Engineer: The site on this DUF4258 domain-containing protein from Gammaproteobacteria mixes several kinds of chemistry. A helix carries acidic and hydrophobic side chains side by side, with arginines on a neighbouring loop and aromatic rings nearby. An antibody Fv has to cover the greasy parts without leaving buried charges unpaired.

The target sequence is: MAKTAQSIAAELNEIMRKNGNECMTLKWAQFYKVCERERIADVIMENIAKHMKKNDLHIIYGNNVIVVRDFCWNPVMI

The starting Fv is: VH: QVQLKQSGPGLVQPSQSLSITCTVSGFSLSEINVHWVRQSPGKGLEWLGVILLIGMIDYNTPFTSRLSINKDNSKSQVFFKMNSLQSNDTAIYYCARPMSSTTAILAYWGQGTLVTVSA VL: DILLTQSPVILSVSPGERVSFSCRASQSDDDYFHWYQQRTNGSPRLLIKYADESVDGIPSRFSGSGSGTDFTLSINSVESEDIADYYCQQMGEDSRTFGAGTKLELK

Structure prediction before any mutation:
Amino acid sequence: MAKTAQSIAAELNEIMRKNGNECMTLKWAQFYKVCERERIADVIMENIAKHMKKNDLHIIYGNNVIVVRDFCWNPVMI
Amino acid sequence: QVQLKQSGPGLVQPSQSLSITCTVSGFSLSEINVHWVRQSPGKGLEWLGVILLIGMIDYNTPFTSRLSINKDNSKSQVFFKMNSLQSNDTAIYYCARPMSSTTAILAYWGQGTLVTVSA
Amino acid sequence: DILLTQSPVILSVSPGERVSFSCRASQSDDDYFHWYQQRTNGSPRLLIKYADESVDGIPSRFSGSGSGTDFTLSINSVESEDIADYYCQQMGEDSRTFGAGTKLELK
């Protein structure tokens, strides 16, 4: 049985809470471990992102996997 | 502006290999996945596989044994190779990318490459 | 895999008429559904995402509806540029399938 996108999103939320609850970076190896999958389809990545947004989390898939909580962030001065 | 440009059409003999290069512009291959889809008279539109932004690949099961997808991020190129072609592999082959890095909806398509497998 | 059945195979209509395209899935999963247009010699063009959501750059005469196993694409006033084939697509974790298409012709 494969871990669901909902369960993966919930675990990522918990990891966020334990690591300052603002932002975090996962290496892809860590992300694969959270997913408990050897292969990750892009549809599962989409489902994870959708469930993450329900907890006010944005996931960014890049060189690493970045997770950011949608707070009322202070703007920079430019 | 997002563009996917494919290498030209091909006539392929039975049992030979097909190679197509998809050259992209307006985005980086390190930031988004690229998919391959073909369209044949017999089977219509078929999803063939995807190469993820990190370089890992997911093939549609029937094609796993004879399909190879690779890329070179620095050249902005995705490479599609399929072995052991038969006449029912005659199709238009497309590369396509998703709308965004968090979706799988194919919003941007190459012009297609007609591949004809001769008798 | 999920089988998508599109009907009818061919729609023949006059300009200005409303048309509807049907797509029926063999089972109801938590899958995503999309609609594509393909003009002669063209690549597929995304028309409707997530069954009923608009796509930037697509004329407002195109709309989608449906859930579960029954999905509909509608054009509220057909124009000559709408002559094309229309495909539905299902996307799930374990399958991605396209319907066989419906051809739109003008009388």
């Amino acid at each position: 049985m494969a871990k669901t996108a909902q369960s993966i999103a919930a675990e990522l939320n918990e990891i966020m809470r334990k690591n300052g609850n603002e932002c975090m970076t996962l290496k892809w190896a860590q992300f694969y471990k959270v997913c408990e999958r050897e292969r990750i389809a892009d549809v599962i990545m989409e489902n994870i992102a959708k469930h993450m947004k329900k907890n006010d989390l944005h996931i960014i898939y890049g060189n690493n996997v970045i997770v950011v909580r949608d707070f009322c962030w202070n703007p920079v001065m430019i | 502006q997002v563009q996917l440009k494919q290498s030209g059409p091909g006539l392929v003999q039975p049992s030979q290999s097909l190679s197509i290069t998809c050259t992209v512009s307006g985005f980086s291959l390190s930031e988004i996945n690229v998919h391959w889809v073909r369209q044949s008279p017999g089977k219509g539109l078929e999803w063939l596989g995807v190469i993820l932004l990190i370089g890992m690949i997911d093939y549609n099961t029937p094609f796993t044994s004879r399909l190879s997808i690779n890329k070179d991020n620095s050249k902005s190129q995705v490479f599609f190779k399929m072995n052991s072609l038969q006449s029912n592999d005659t199709a238009i082959y497309y590369c396509a990318r998703p709308m965004s890095s968090t979706t799988a909806i194919l919003a941007y398509w190459g012009q297609g490459t007609l591949v004809t497998v001769s008798a | 895999d999920i089988l998508l059945t599109q009907s009818p195979v061919i729609l023949s209509v006059s300009p200005g008429e409303r048309v509807s395209f049907s797509c029926r899935a063999s089972q109801s999963d938590d899958d995503y559904f999309h609609w594509y247009q393909q003009r002669t010699n063209g690549s597929p063009r995304l028309l409707i995402k997530y069954a009923d959501e608009s796509v930037d750059g697509i004329p407002s005469r195109f709309s989608g509806s449906g859930s579960g196993t029954d999905f509909t694409l509608s054009i509220n006033s057909v124009e000559s540029e709408d002559i094309a084939d229309y495909y539905c697509q299902q996307m799930g974790e374990d399958s991605r399938t396209f319907g066989a298409g419906t051809k739109l012709e003008l009388k």

Analyst: All structures and binding changes here are computed predictions, with none measured at the bench. Numbering runs sequentially along each chain, without an antibody scheme.

At the start, the second VH loop lies against target Trp28, Tyr32 and Tyr61 and pairs with target Arg39. The third VH loop and the VL loops meet the target helix from Asp42 to Lys50. Each step is compared with the parent, the best design so far.

Engineer: What comes of VH Leu52Trp + VL Tyr32Arg? The leucine grazes target Tyr32, Ile40, Asp42 and Met45. The VL tyrosine lies along target Val43, Glu46, Asn47 and Lys50, hydrogen bonding to Asn47.

Analyst: The pair ranks far worse, and no reliable binding pose emerges. A bulky indole may crowd the interface, or arginine may be a poor substitute for a flat ring against the helix.

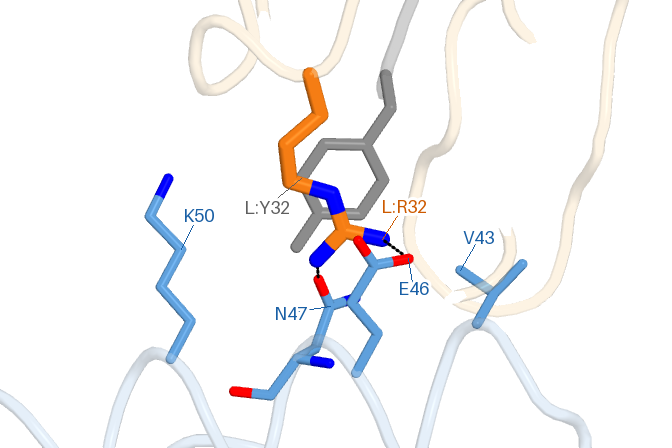
VL Tyr32Arg beside target Val43, Glu46, Asn47 and Lys50, with the old side chain gray, the new one orange and target residues blue. These views use one predicted model apiece and draw its polar contacts as dashes; the discussion ignores those that don't recur across predictions.

Engineer: And VH Asn33Arg + VL Met91Trp? The asparagine just reaches target Asp42, while the methionine rests on target Val43.

Analyst: This also ranks far worse, with the placement too uncertain to read contacts from. An arginine near an aspartate looks attractive, but both substitutions add bulk, and there may be no room at this end of the helix.

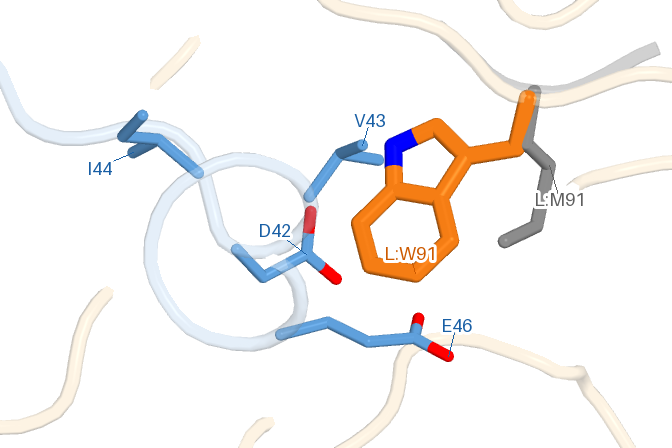
VL Met91Trp, overlaid on the parent's pose, with target Asp42, Val43, Ile44 and Glu46.

Engineer: How about VH Glu31His + VL Asp30Trp? The glutamate brushes target Tyr61, and the aspartate has no lasting target contact.

Analyst: It ranks better and becomes the parent. VH His31 settles against target Gly62. VL Trp30 finds no steady partner, but its neighbour VL Asp31 now touches target Val43 and hydrogen bonds to target Asn47. The gain could come from the histidine, a repositioned VL loop or the removal of two negative charges near an acidic helix.

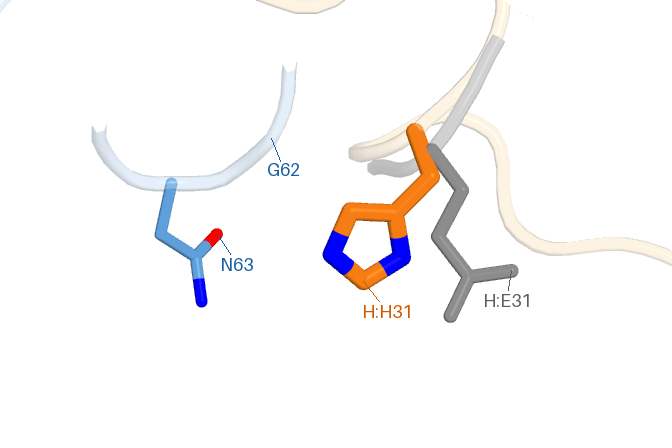
VH Glu31His with target Gly62 and Asn63.

Engineer: On that parent, take VL Tyr32Gln + VL Tyr50Arg. The first tyrosine spans the helix as before, and the second hydrogen bonds to target Glu46 and leans on target Lys50.

Analyst: The result ranks far worse. Both new residues engage target Glu46, the glutamine through a hydrogen bond and the arginine through a salt bridge, but the packing of both rings is gone. Polar links, which compete with water, probably cannot repay that lost surface.

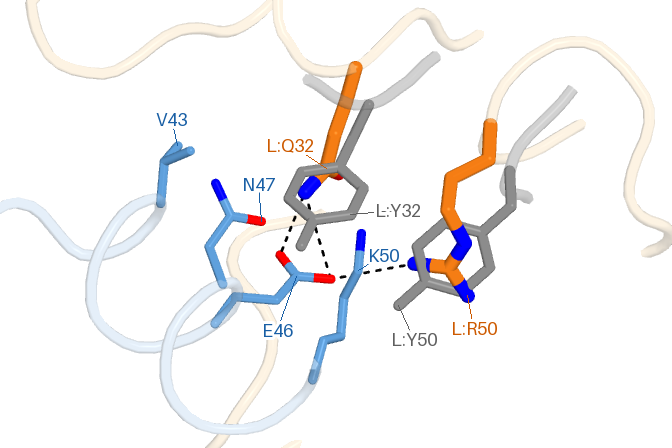
VL Tyr32Gln + VL Tyr50Arg with target Val43, Glu46, Asn47 and Lys50.

Engineer: What of VH Leu52Ile + VH Leu53Met? In this parent, the first leucine skims target Ile40 and Asp42, and the second covers target Tyr61 and Gly62.

Analyst: It ranks about level, so the parent stays. VH Ile52 lightly touches target Tyr32 and Ile40. VH Met53 keeps the old contacts and adds target Trp28, while VL Tyr50 slips off target Lys50. Both VH positions seem to accept hydrophobic residues of similar size.

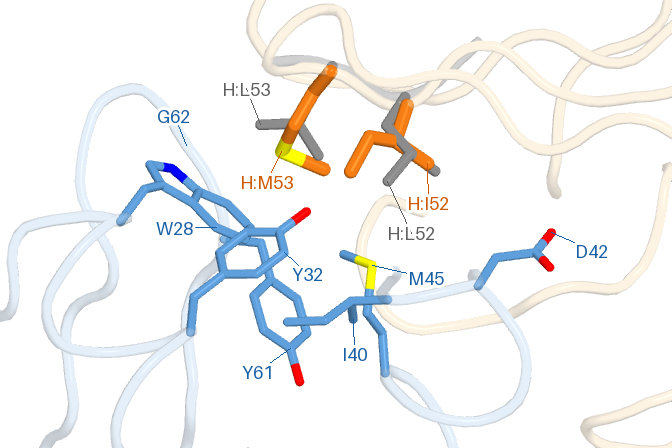
VH Leu52Ile + VH Leu53Met among target Trp28, Tyr32, Ile40, Asp42, Met45, Tyr61 and Gly62.

Engineer: Next is VH His35Lys + VH Ala104Trp. The histidine hydrogen bonds to target Asp42. The alanine sits against that aspartate and makes a backbone hydrogen bond to target Glu46.

Analyst: That step ranks far worse and yields no dependable pose. The alanine is so close to the helix that tryptophan plausibly cannot fit, although the lysine may contribute too.

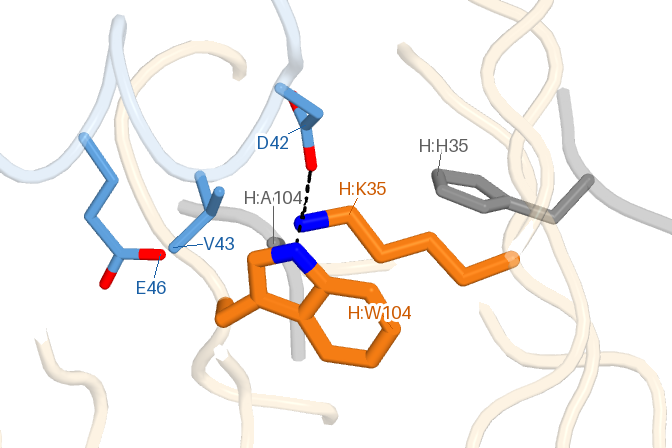
VH His35Lys + VH Ala104Trp with target Asp42, Val43 and Glu46.

Engineer: Where does VH Thr102Lys + VL Tyr32Gln land? The threonine contacts target Ala49 and Tyr61, and the VL tyrosine covers the helix.

Analyst: It ranks far worse than the parent. The lysine hydrogen bonds to the backbone of target Ile59 but gives up the threonine's packing, and the glutamine again offers only a hydrogen bond to target Glu46. Trading packed surface for isolated polar links is the likely cost.

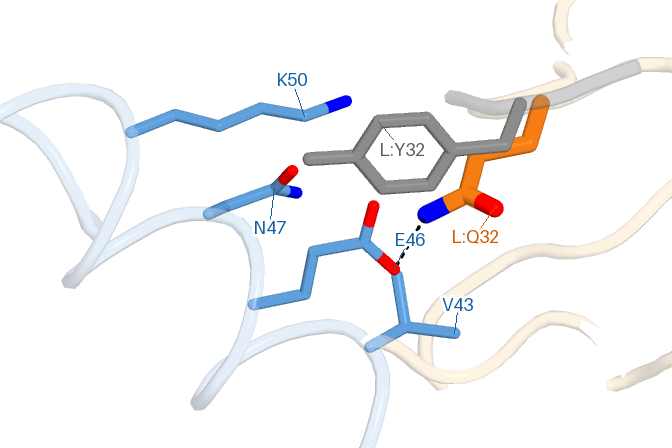
VL Tyr32Gln with target Val43, Glu46, Asn47 and Lys50.

Engineer: Consider VH Ile54Phe + VH Ala104Asn. The isoleucine lies against target Trp28 and Tyr32, and the alanine adjoins target Asp42 and Glu46.

Analyst: This one ranks far worse, without a trustworthy pose. Even asparagine may be too large at VH 104, or the rigid phenyl ring may fit badly against the target's aromatics. The pairing leaves that open.

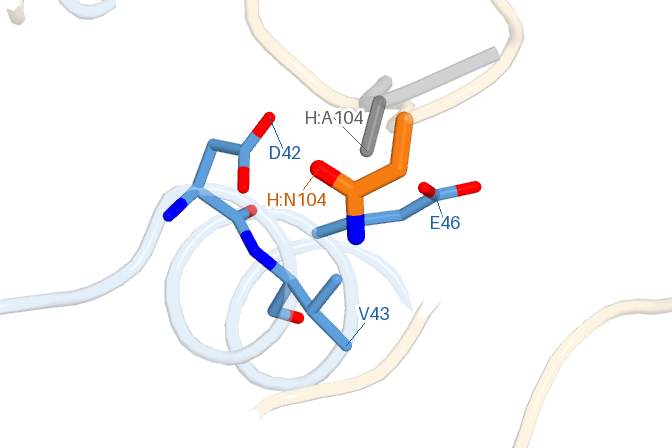
VH Ala104Asn, overlaid on the parent's pose, with target Asp42, Val43 and Glu46.

Engineer: What happens with VH Ser30Leu + VH Thr102Trp? The serine only brushes target Asn63, while the threonine rests on target Ala49 and Tyr61.

Analyst: The variant ranks worse. The leucine holds no steady contact, while the tryptophan keeps target Ala49 and Tyr61 and adds Glu46 and Lys53. The contacts do not explain the decline, and touching more of the target is no guarantee of better predicted binding.

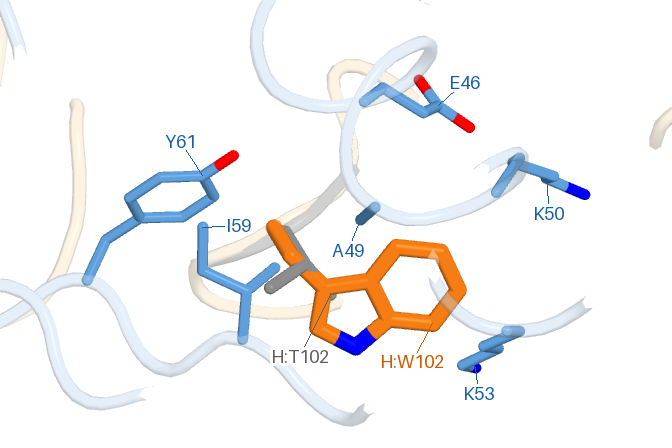
VH Thr102Trp with target Glu46, Ala49, Lys50, Lys53, Ile59 and Tyr61.

Engineer: And VH His35Asn + VL Glu93Val? The histidine bonds to target Asp42, and the glutamate forms a salt bridge with target Arg37 while touching target Ile44.

Analyst: The ranking is essentially unchanged, and the parent is kept. The asparagine scarcely reaches target Asp42, and the valine retains only the contact with target Ile44. Neither the hydrogen bond nor the salt bridge therefore appears essential.

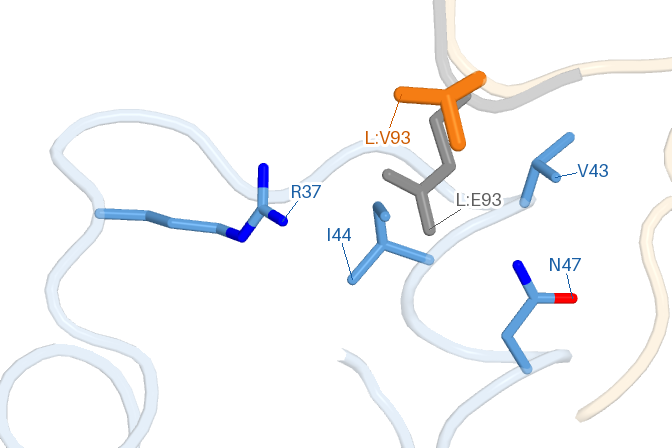
VL Glu93Val with target Arg37, Val43, Ile44 and Asn47.

Engineer: How does VH Leu53Asn + VL Glu93Asp fare? The leucine covers target Tyr61 and Gly62, and the glutamate meets target Arg37 and Ile44.

Analyst: It ranks worse. The aspartate preserves both of the glutamate's contacts. The asparagine swaps packing for hydrogen bonds to the backbone of target Tyr61 and Gly62, and VH Thr102 loses target Ala49. Reduced hydrophobic contact on the VH side seems the likelier cause, though it is not isolated.

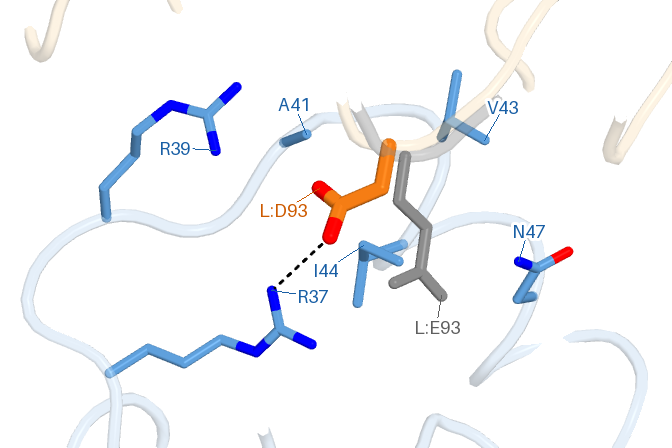
VL Glu93Asp with target Arg37, Arg39, Ala41, Val43, Ile44 and Asn47.

Engineer: Then comes VH Ile57Val + VL Asp31Gly. The isoleucine grazes target Arg39, while the aspartate touches target Val43 and hydrogen bonds to target Asn47.

Analyst: Together they rank far worse. The valine grazes the arginine just as before, but the glycine loses both helix contacts. That suggests VL Asp31 matters, either through those contacts or because glycine makes the loop more flexible.

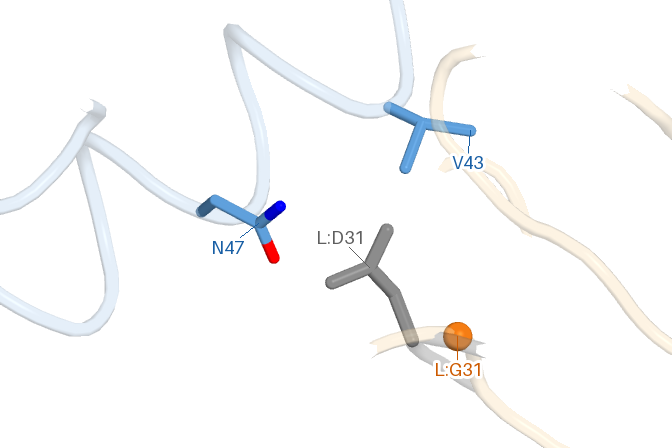
VL Asp31Gly with target Val43 and Asn47.

Engineer: What about VH Thr102Arg + VL Tyr50Pro? The threonine meets target Ala49 and Tyr61, and the tyrosine engages target Glu46 and Lys50.

Analyst: This combination ranks worse. The arginine keeps the threonine's partners and adds packing and a backbone hydrogen bond at target Ile59, while VH Ser101 gains a bond to the backbone of target Tyr61. The proline makes no lasting contact. Losing the tyrosine, perhaps with some loop distortion, may outweigh those additions.

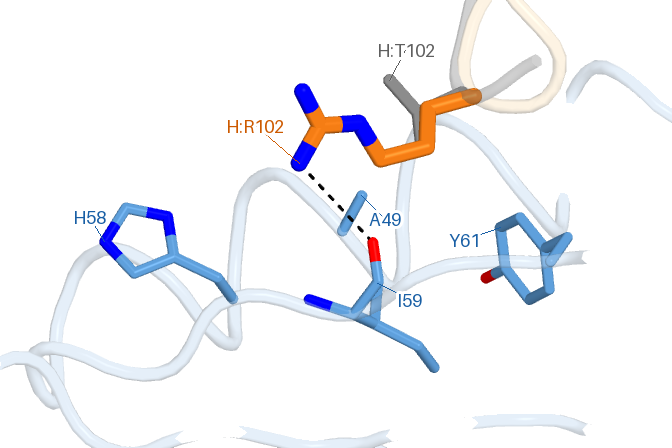
VH Thr102Arg with target Ala49, His58, Ile59 and Tyr61.

Engineer: Take VH Ile54Met + VH Ala104Ser. The isoleucine lies on target Trp28 and Tyr32. The alanine touches target Asp42 and has its backbone bond to target Glu46.

Analyst: The pair ranks better and is carried forward as the parent. The methionine keeps both aromatic partners, and the serine retains the backbone bond while adding a side-chain hydrogen bond to target Glu46. Nearby, VH Met56 shifts from target Tyr32 to target Arg39 and Ile40. A hydroxyl small enough to fit may help, as may a flexible chain that adapts to the rings, but neither can take sole credit.

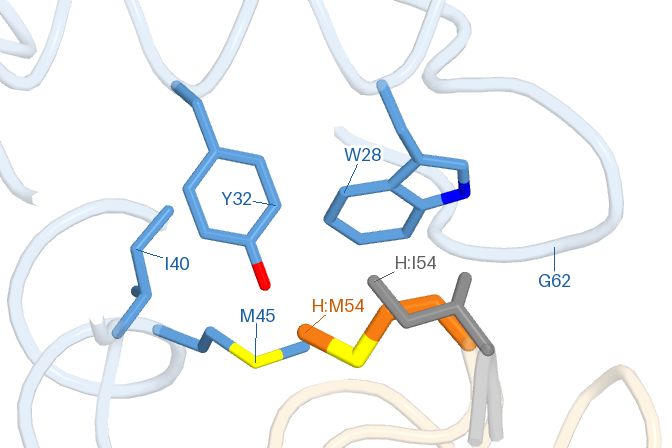
VH Ile54Met with target Trp28, Tyr32, Ile40, Met45 and Gly62.

Engineer: From there, what does VH Leu52Gly + VL Tyr32Asn do? The leucine skims target Ile40, Asp42 and Met45, and the tyrosine still spans target Val43, Glu46, Asn47 and Lys50.

Analyst: It ranks far worse, and the complex has no well-defined pose. Glycine may leave a cavity or loosen its loop, while asparagine probably cannot cover the helix as the ring does.

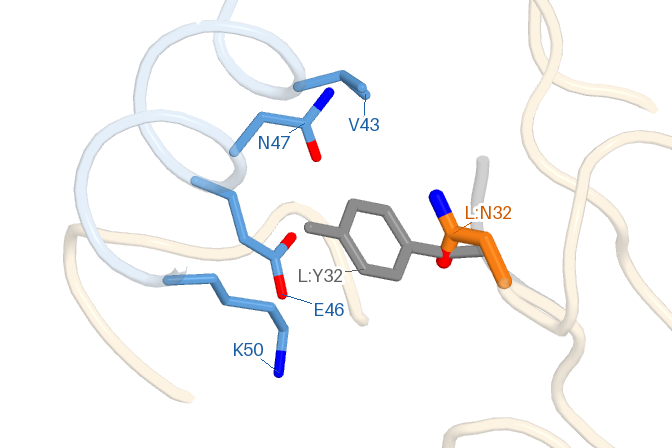
VL Tyr32Asn, overlaid on the parent's pose, with target Val43, Glu46, Asn47 and Lys50.

Engineer: And VH Thr103Tyr + VL Asp31Leu? The threonine presses on target Glu46, and the aspartate contacts target Val43 and Asn47.

Analyst: That variant ranks far worse as well. The tyrosine hardly reaches target Glu46, and the leucine touches target Asn47 without a hydrogen bond. Contacts shift elsewhere: VH Met56, Ser101 and Ser104 gain some, but VH His31, Met56 and Thr102 lose target Gly62, Ile40 and Ala49, respectively. The larger side chains may be altering how the whole Fv sits.

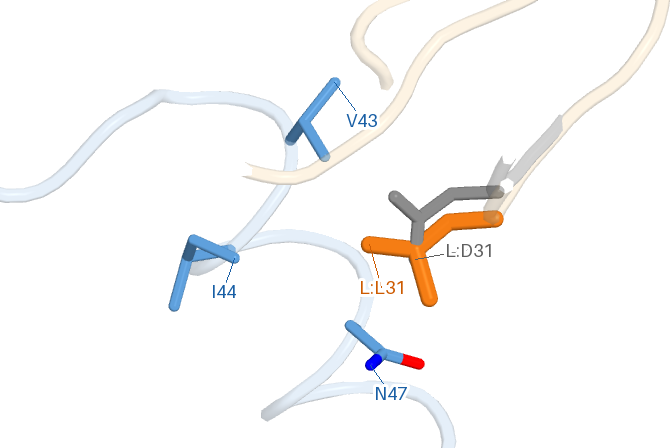
VL Asp31Leu with target Val43, Ile44 and Asn47.

Engineer: What follows from VH Met54Lys + VH Asp58Ala? The methionine rests on target Trp28 and Tyr32, and the aspartate forms a salt bridge with target Arg39.

Analyst: The design ranks far worse, with no credible placement. One substitution brings a charge to an aromatic patch and the other removes the arginine's partner, so either could be responsible.

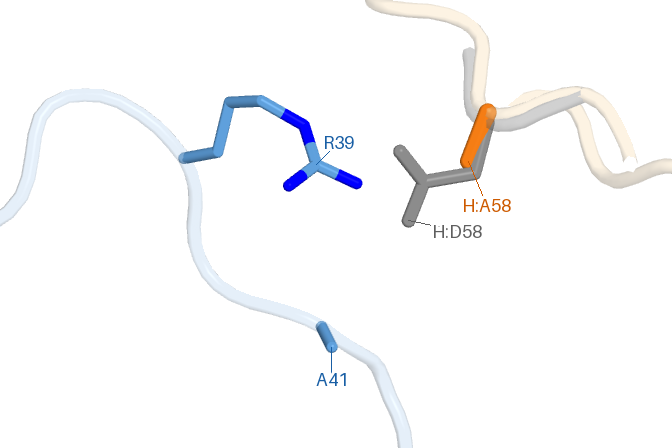
VH Asp58Ala, overlaid on the parent's pose, with target Arg39 and Ala41.

Engineer: How about VL Tyr32Ser + VL Gly92Asn? The tyrosine has its broad helix contact and its bond to target Asn47, while the glycine just brushes target Val43.

Analyst: It ranks worse. The new serine has no stable target contact, and the asparagine still only brushes target Val43. VH Ser104 gains hydrogen bonds to the backbone and side chain of target Asp42, which apparently do not make up for the missing ring.

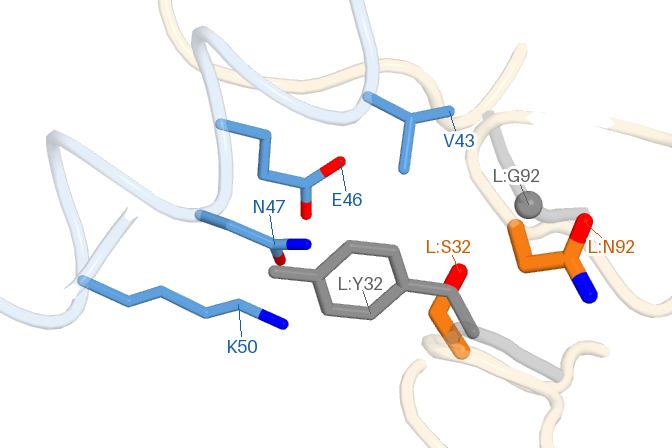
VL Tyr32Ser + VL Gly92Asn with target Val43, Glu46, Asn47 and Lys50.

Engineer: Which design is best overall?

Analyst: The one carrying VH Glu31His + VH Ile54Met + VH Ala104Ser + VL Asp30Trp. It ranks far better than the start, and its interface is predicted with confidence.

Its sequence is: VH: QVQLKQSGPGLVQPSQSLSITCTVSGFSLSHINVHWVRQSPGKGLEWLGVILLMGMIDYNTPFTSRLSINKDNSKSQVFFKMNSLQSNDTAIYYCARPMSSTTSILAYWGQGTLVTVSA VL: DILLTQSPVILSVSPGERVSFSCRASQSDWDYFHWYQQRTNGSPRLLIKYADESVDGIPSRFSGSGSGTDFTLSINSVESEDIADYYCQQMGEDSRTFGAGTKLELK

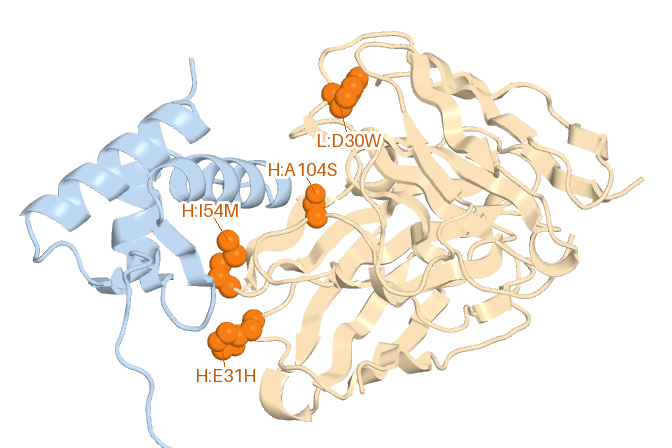
The whole final complex, with the target pale blue, the binder pale orange and the side chains that differ from the start shown as orange spheres.

Engineer: So what does this target want from a binder?

Analyst: Substitutions come in pairs throughout, so preferences at single positions are inferences. Along the target helix, the predictions favor tyrosines at VL 32 and VL 50, which combine packing with hydrogen bonds, and aspartate at VL 31 facing target Asn47. They favor compact residues in the third VH loop: threonines at 102 and 103, and serine at 104 bonding to target Glu46.

Around the target's aromatic patch, they favor medium-sized hydrophobic side chains at VH 52 to 54, with VH His31 against target Gly62 and VH Asp58 paired with target Arg39. VH 35 and VL 93 look more forgiving, accepting asparagine and valine together.

They disfavor designs that add bulk at VH 33, VH 52, VH 102 to 104 or VL 91, put polar or charged residues at VH 53 or 54, or introduce glycine at VH 52 or VL 31. Most consistently, they disfavor giving up the VL tyrosines, even when a new hydrogen bond or salt bridge forms in exchange.